Researcher: This site on a eukaryotic UBC core domain-containing protein mixes exposed hydrophobic side chains with acidic ones. A binder has to cover the greasy parts without burying charges that have no partner.

The target is: MAIGAGGSGVVVPRNFRLLEELERGEKGIGDGTVSYGMDDGDDIYMRSWTGTIIGPRHSVHEGRIYQLKLFCDKDYPEKPPSVRFHSRVNMTCVNHETGVVEPKKFGMLANWQHEYTMEDILTHLKLEMAAPYNKKLVQPLESTFF

The starting design, a 73-residue minibinder, is: SRAYYYRKMRERYREKLKLEREVFKLDKTDDELAAIEDAHFARVAGASASVLEFGVRVLENDVEILKRRLAAQ

Backbone model:
């Protein structure tokens, strides 16, 4: 296993970006249908996060609570976080066996921009649930997990 | 308090920038480092005391790592 010590001779904007996201998540986002928080309050590298999406109206996902894991590696935000559903869901961009949101099938991850945030990811995944190709897909039993 | 942690966090970040300049031999003036500090603290200007306290811990770790690197040179 390769273990690299992070660090460079320049200011690393990763820390400030993630502190800003931590504050945003703690204050609450909009109507509360998407939210996120850091998994370990003592993780000074701010890597592991849990997100929540309330399934949108006018879809088979309506009213369901979806838990997701987001992992911000050392190269975030230059590279996107890894994203996976913990709660079972049937969506075109989500791997049926693992729950991983496949970057090739989700435009925001496929064409990542460094200014995108974890809030943006969760918000756009919620929008995807309501898309014509997702909103009527047969869903696994509620409260089951990958 | 929020004011205490904000001041402490700025102090730690200022220390980090000066250590980075020394460890990595960056060609930056004190004025340039101050501008970097101000720009980044605009991002957390409204942060809660708890987020600022955590930020102090993040920066203290960064400073400790840089001090070890400098001592090894």
């Amino acid at each position: 296993m390769a273990i690299g010590a992070g660090g460079s001779g320049v200011v690393v904007p990763r820390n400030f970006r993630l502190l800003e996201e931590l504050e945003r998540g703690e204050k609450g986002i909009g109507d509360g249908t998407v939210s996120y928080g850091m998994d370990d309050g003592d993780d000074i590298y701010m890597r592991s996060w849990t997100g929540t999406i309330i399934g949108p109206r006018h879809s088979v996902h309506e009213g369901r609570i979806y838990q997701l894991k987001l992992f911000c590696d050392k190269d975030y935000p230059e590279k996107p976080p890894s994203v996976r559903f913990h709660s079972r869901v049937n969506m075109t961009c989500v791997n049926h066996e693992t729950g991983v949101v496949e970057p090739k099938k989700f435009g925001m991850l496929a064409n990542w921009q460094h200014e995108y945030t974890m809030e943006d990811i969760l918000t756009h995944l919620k929008l995807e649930m309501a898309a014509p190709y997702n909103k009527k897909l047969v869903q696994p039993l509620e409260s089951t997990f990958f | 308090s929020r004011a205490y942690y904000y001041r402490k966090m700025r102090e730690r970040y200022r220390e980090k920038l000066k250590l980075e300049r020394e460890v990595f031999k960056l060609d930056k003036t004190d004025d340039e480092l101050a501008a970097i500090e101000d720009a980044h603290f605009a991002r957390v200007a409204g942060a809660s005391a708890s987020v600022l306290e955590f930020g102090v811990r993040v920066l203290e770790n960064d400073v400790e790592i840089l001090k070890r690197r400098l001592a090894a040179q």

How do they meet?

Modeller: All the structures and outcomes here are computed predictions, plausible but unconfirmed by measurement. The binder's first and second helices surround target Phe16. Its third helix lies across target Leu19, Leu22, Ile44 and Met46, while binder Arg43 and Arg57 form salt bridges with target Glu20 and Asp42.

Researcher: What happens with the binder changes Glu20Gln, Leu26Ile and Asn61Phe?

Modeller: That variant is predicted to bind worse. Gln20 and Ile26 reach the target around Ile3, Gln20 only faintly. In the third helix, Phe61 rests on target Ile44 and Tyr45 but cannot make Asn61's hydrogen bond to Tyr45. That loss may contribute, though the changes cannot be separated.

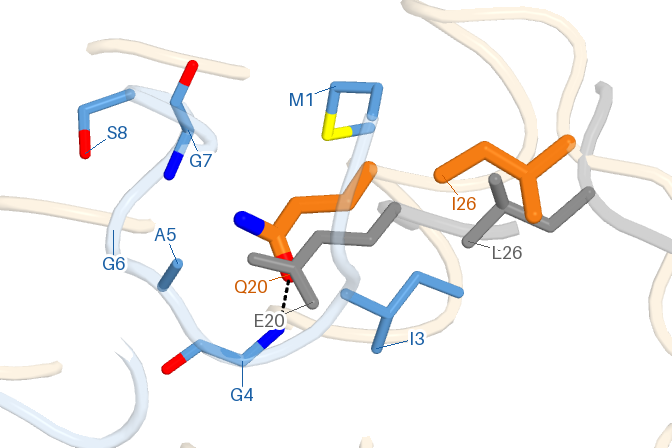
Glu20Gln and Leu26Ile near target Ile3 and Gly4, with old side chains gray, new ones orange and target residues blue. The close-ups each come from a single predicted structure, whose polar contacts are dashed; the text follows the consensus of the predictions, so the two can differ.

Researcher: And Val58Ile, in the third helix?

Modeller: Predicted binding is essentially unchanged, so the starting design remains the current lead. Isoleucine keeps valine's contacts with target Asn15, Ile44 and Met46, and its extra carbon brings Leu19 within reach, without evident benefit.

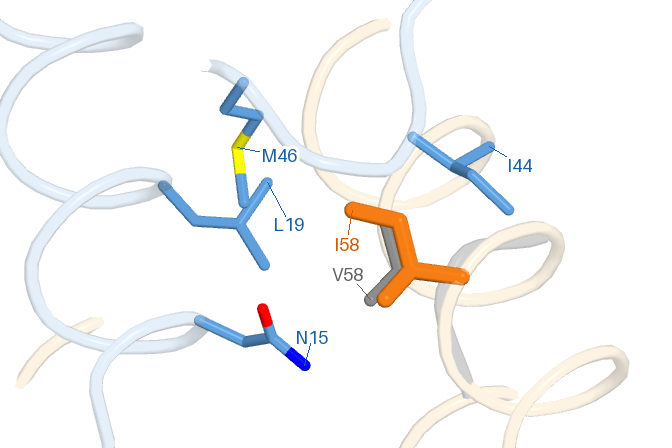
Val58Ile among target Asn15, Leu19, Ile44 and Met46, with the old binder overlaid on the new pose.

Researcher: What about Phe41Trp, Phe54Tyr and Val58Leu together?

Modeller: They are expected to reduce affinity. Trp41 only grazes target Phe16, which Phe41 sits firmly against. Tyr54 gains a hydrogen bond to the backbone of target Asp43 but leaves Leu22 and Ile44, and Leu58 trades target Asn15 for Leu19. The new polar bond may not repay the disturbed packing.

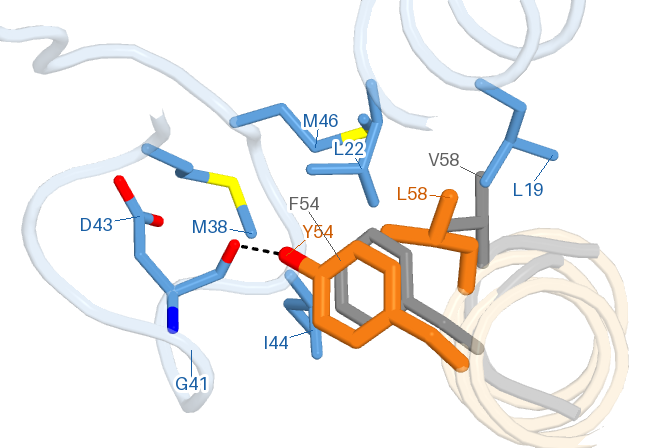
Phe54Tyr and Val58Leu with target Leu19, Leu22, Asp43, Ile44 and Met46.

Researcher: How does Val51Met fare?

Modeller: It is predicted to bind far worse. Val51, early in the third helix, fits against target Leu22 and Glu23. The variant cannot be placed reliably on the target, so its contacts are unknown, but a longer side chain may simply lack room.

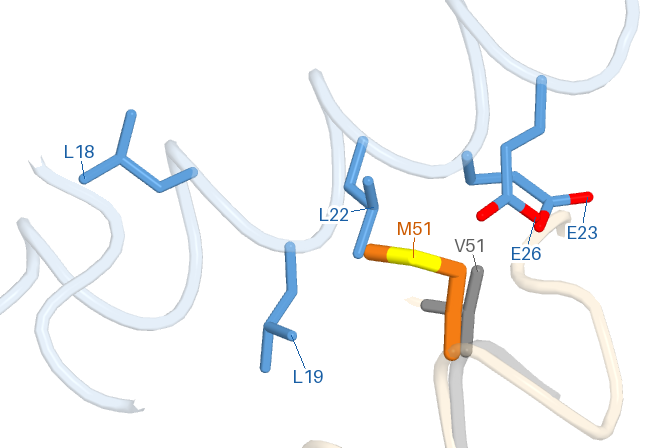
Val51Met overlaid on the earlier pose, beside target Leu22, Glu23 and Glu26.

Researcher: What does Phe54Thr do?

Modeller: Predicted binding is sharply reduced. Phe54 spans a hydrophobic patch that includes target Leu19, Leu22, Met38, Ile44 and Met46. No dependable arrangement emerges with threonine, which is probably too short and polar to cover that surface.

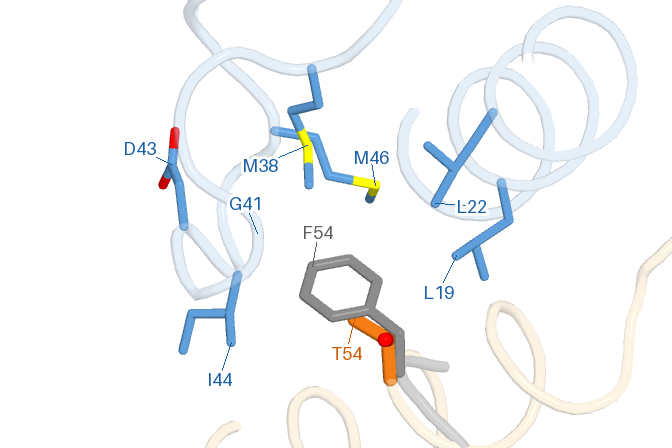
Phe54Thr overlaid on the earlier pose, among target Leu19, Leu22, Met38, Ile44 and Met46.

Researcher: And His40Met, in the second helix?

Modeller: This change is predicted to boost binding greatly, and the variant becomes the current lead. Histidine contacts only target Phe16, whereas methionine also lies against Val12 and Pro13. A flexible, nonpolar chain plausibly follows this greasy surface better than a polar ring does. Nearby, binder Arg43 settles against target Glu20, while Ala47 eases away from target Glu23.

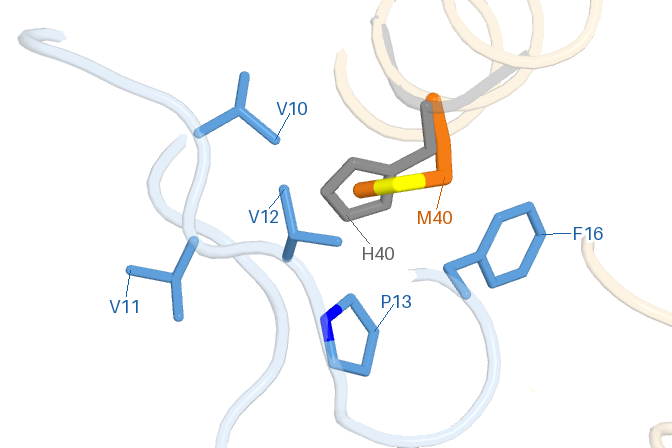
His40Met beside target Val12, Pro13 and Phe16, with the old binder overlaid on the new pose.

Researcher: What comes of reversing a charge with Glu53Lys?

Modeller: Expected affinity stays about level, and the change is not kept. Although position 53 is in the third helix, neither side chain makes lasting contact with the target.

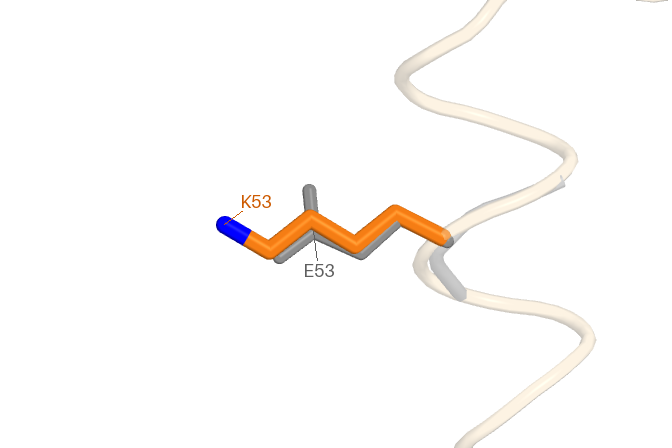
Glu53Lys on the binder, with no target residue near enough to draw.

Researcher: How about Glu20Asp, Met40Leu and Gly55Arg?

Modeller: The variant is predicted to bind much worse than the current lead, and its placement is uncertain. It replaces the methionine lying on target Val12, Pro13 and Phe16, and puts a bulky charge where Gly55 skims target Leu19. Either could be harmful. Binder Glu20 has no steady contact to lose.

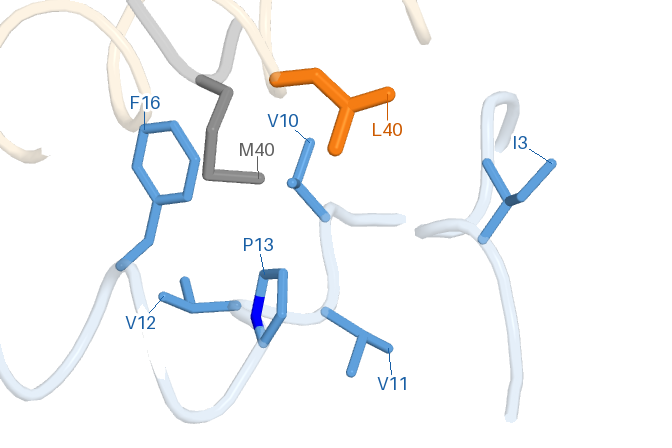
Met40Leu overlaid on the earlier pose, near target Val12, Pro13 and Phe16.

Researcher: And Glu20Leu, Phe24His and Leu33Ile?

Modeller: Together they are expected to reduce affinity severely, and no trustworthy pose results. None of the original residues, in the binder's first and second helices, steadily touches the target, so the contacts do not explain this.

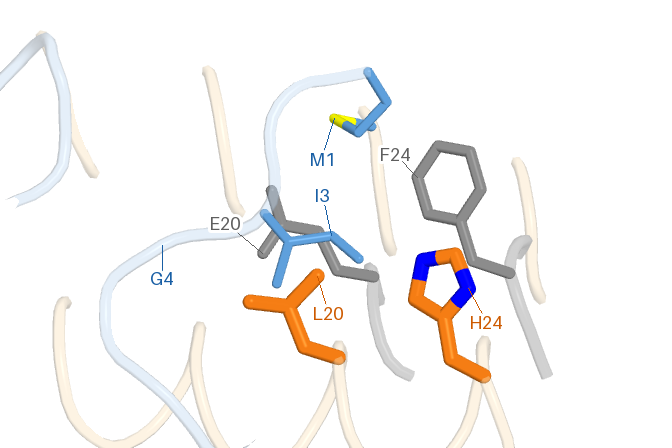
Glu20Leu and Phe24His with target Met1, Ile3 and Gly4.

Researcher: What is the effect of Met9Ala, in the first helix?

Modeller: It is predicted to diminish binding greatly. Met9 presses against target Phe16, which alanine does not reach, and binder Val44 loses its contact with that ring too. This suggests that the side chains around Phe16 support one another.

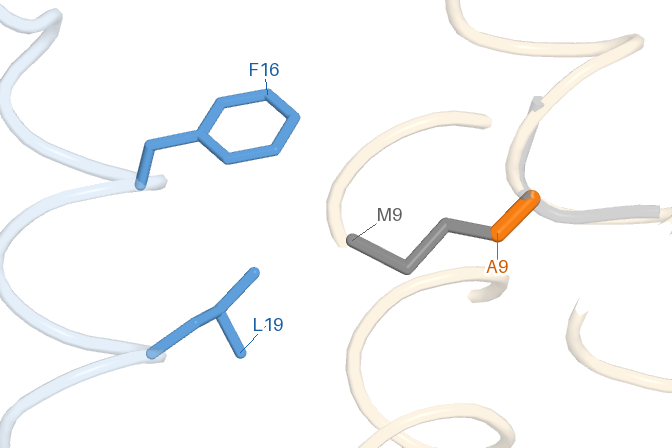
Met9Ala with target Phe16 and Leu19.

Researcher: What about Phe24Tyr?

Modeller: Predicted binding is about the same, so Phe24 stays. With or without the hydroxyl, this first-helix ring has no stable partner on the target.

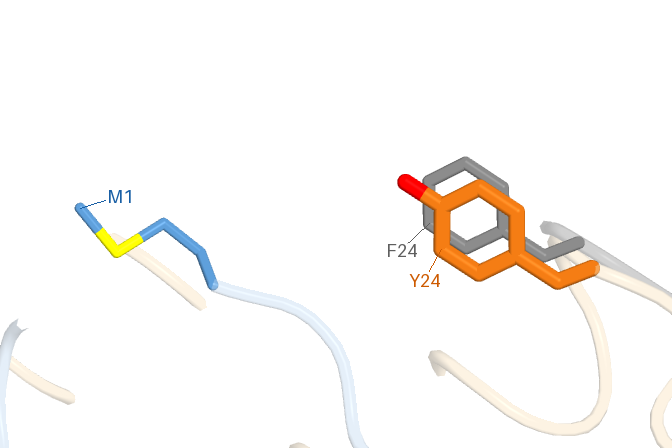
Phe24Tyr near target Met1.

Researcher: How do Ala3Arg, Ala47Phe and Val58Ile do together?

Modeller: They are expected to enhance affinity, and all three join Met40 in the current lead. In the loop before the third helix, Ala47 hardly reaches target Glu23, but Phe47 covers Leu19, Glu20 and Glu23. A ring can lie on the carbon stems of glutamates while leaving their charges exposed. Ile58 again adds target Leu19, and Arg3, like alanine, makes no steady contact. Binder Leu59 also meets target Phe16, while Arg43 packs less closely on target Glu20 but keeps its salt bridge. Since Val58Ile alone is neutral in the starting design, Phe47 is a plausible contributor, but no variant isolates it.

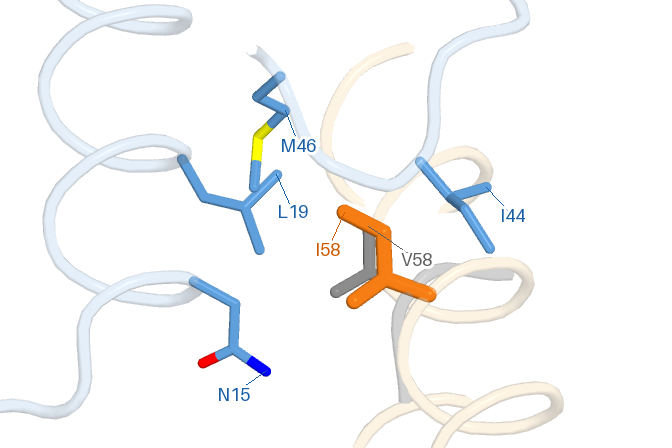
Val58Ile with target Asn15, Leu19, Ile44 and Met46.

Researcher: And Asn61His?

Modeller: It leaves predicted binding much as it is and is not carried forward. Both side chains lean on target Ile44, so the ring seems to offer nothing extra.

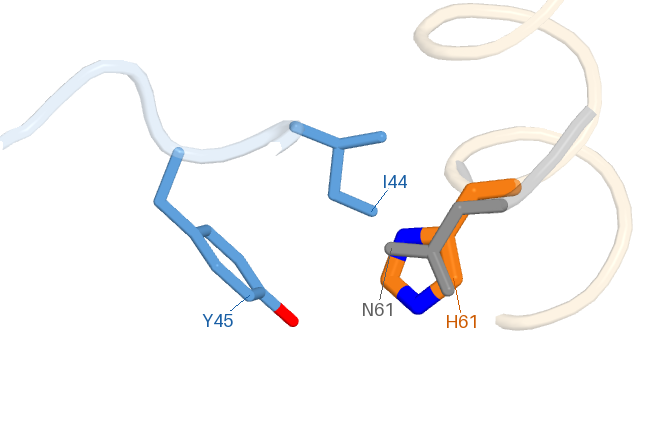
Asn61His beside target Ile44 and Tyr45.

Researcher: What follows from Glu22Ile, Lys25Asn and Asp62Glu?

Modeller: The variant is predicted to bind about as well as the current lead, which stands. Binder positions 22 and 25 remain out of steady contact. In the third helix, Glu62 preserves aspartate's hydrogen bond to target Asn15, so either length of acid apparently serves.

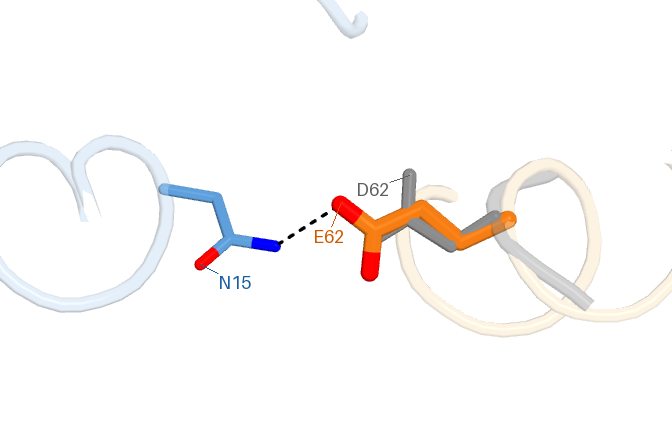
Asp62Glu next to target Asn15.

Researcher: What about Arg43Met, Ile58Ala and Leu59Asn?

Modeller: Predicted binding is greatly reduced. Met43 still touches target Val12 but has no charge to pair with Glu20. Ala58 gives up target Asn15, Leu19 and Met46 and only brushes Ile44, while polar Asn59 retains little of leucine's contact with target Phe16. The lost salt bridge and the thinner packing could both matter.

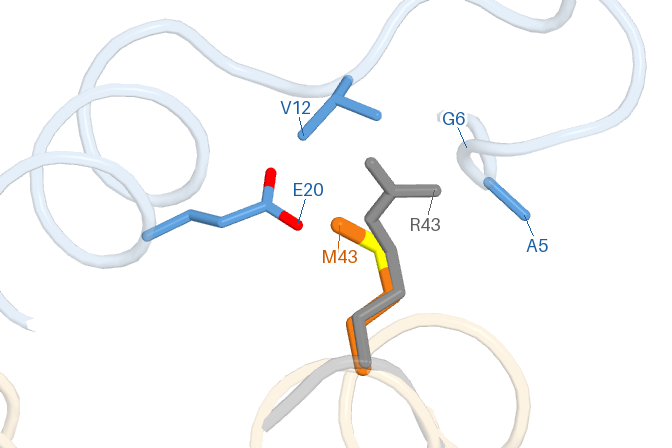
Arg43Met with target Val12 and Glu20.

Researcher: And Ile36Phe, Met40Leu and Val51Phe?

Modeller: This combination is predicted to bind far worse, even though each new side chain adds contact. Phe36 reaches target Ile3, Gly4 and Val10, Leu40 adds target Val12, and Phe51 adds target Glu26. However, binder Ser48 loses its hydrogen bonds to target Glu23. Bulk at position 51 may push that binder loop away, which would fit Val51Met, though the other changes could share the blame.

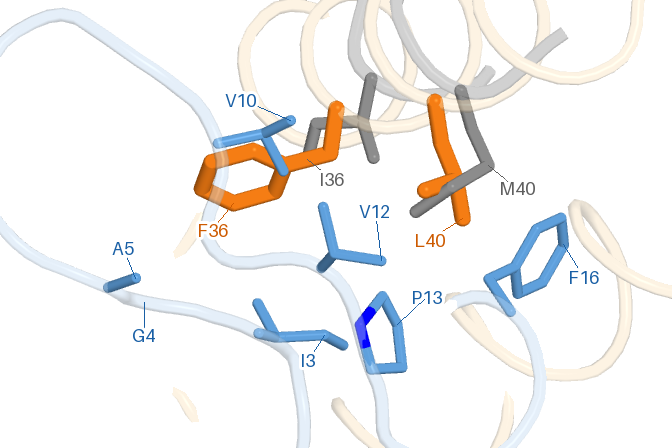
Met40Leu and Ile36Phe near target Ile3, Val10, Val12, Pro13 and Phe16.

Researcher: How does Phe54Leu compare?

Modeller: Predicted binding is roughly unchanged, and Phe54 is retained. Leucine keeps target Leu19, Ile44 and Met46 but lets go of Leu22, Met38 and Asp43. Binder Arg57 gains packing against target Asp42, while Asp62 loses its hydrogen bond to target Asn15. Set beside Phe54Thr, this suggests that the position needs hydrophobic bulk but not necessarily a ring.

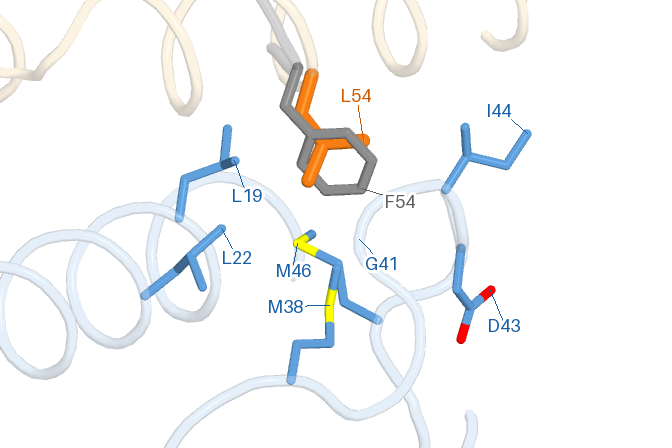
Phe54Leu among target Leu19, Leu22, Met38, Ile44 and Met46.

Researcher: What happens with Met9Gln, Val51Lys and Phe54Tyr?

Modeller: They are predicted to diminish binding drastically, and the complex is too uncertain to read contacts from. Each adds polarity where the current lead meets hydrophobic target residues: position 9 at Phe16, 51 at Leu22, and 54 around Leu19 and Met46. The cost of stripping water from those polar groups is a possible cause.

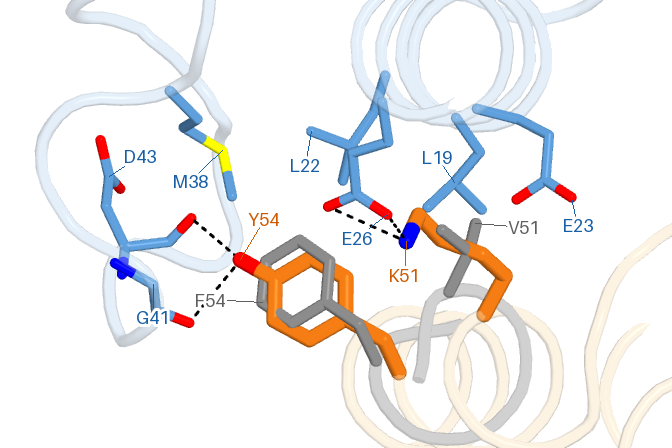
Phe54Tyr and Val51Lys with target Leu19, Leu22, Glu23 and Met38.

Researcher: Which design is best overall?

Modeller: The one carrying Ala3Arg, His40Met, Ala47Phe and Val58Ile. It is predicted to bind far better than the starting design, and its interface is modelled with confidence.

Its sequence is: SRRYYYRKMRERYREKLKLEREVFKLDKTDDELAAIEDAMFARVAGFSASVLEFGVRILENDVEILKRRLAAQ

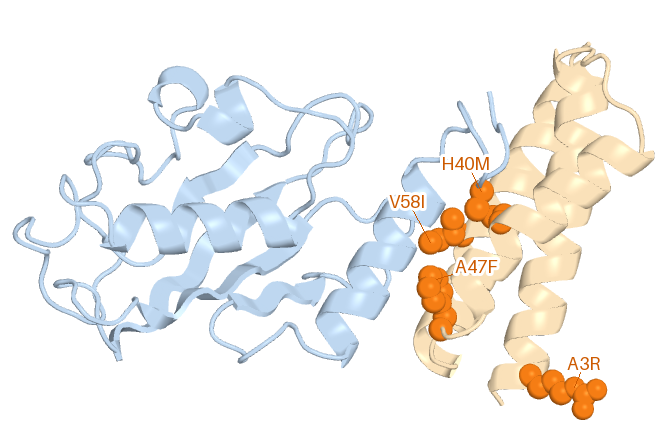
The final complex, with the target pale blue, the binder pale orange and side chains that differ from the start as orange spheres.

Researcher: So what does this target want from a binder?

Modeller: The predictions favor a largely hydrophobic enclosure for target Phe16, built from binder Met9, Tyr13, Met40, Phe41, Val44 and Leu59. The clearest evidence is for long, nonpolar methionines at 9 and 40. For the patch running from target Leu19 and Leu22 to Ile44 and Met46, they favor a compact valine at 51, a substantial hydrophobe such as phenylalanine or leucine at 54, and valine or isoleucine at 58. Phenylalanine at 47 may usefully extend that cover.

Around the rim, the best design pairs binder Arg43 and Arg57 with target Glu20 and Asp42. Binder Ser48, Asp62 and the Gly46 backbone hydrogen-bond to target Glu23, Asn15 and Lys27, respectively, although the separate worth of these links is unsettled.

The predictions argue against truncating position 9, enlarging 51 or making 54 small and polar. Less directly, they caution against combinations that strip away the Arg43 salt bridge along with nearby packing, or that put polar groups on the hydrophobic patches. Extra contacts alone are no assurance of better predicted binding.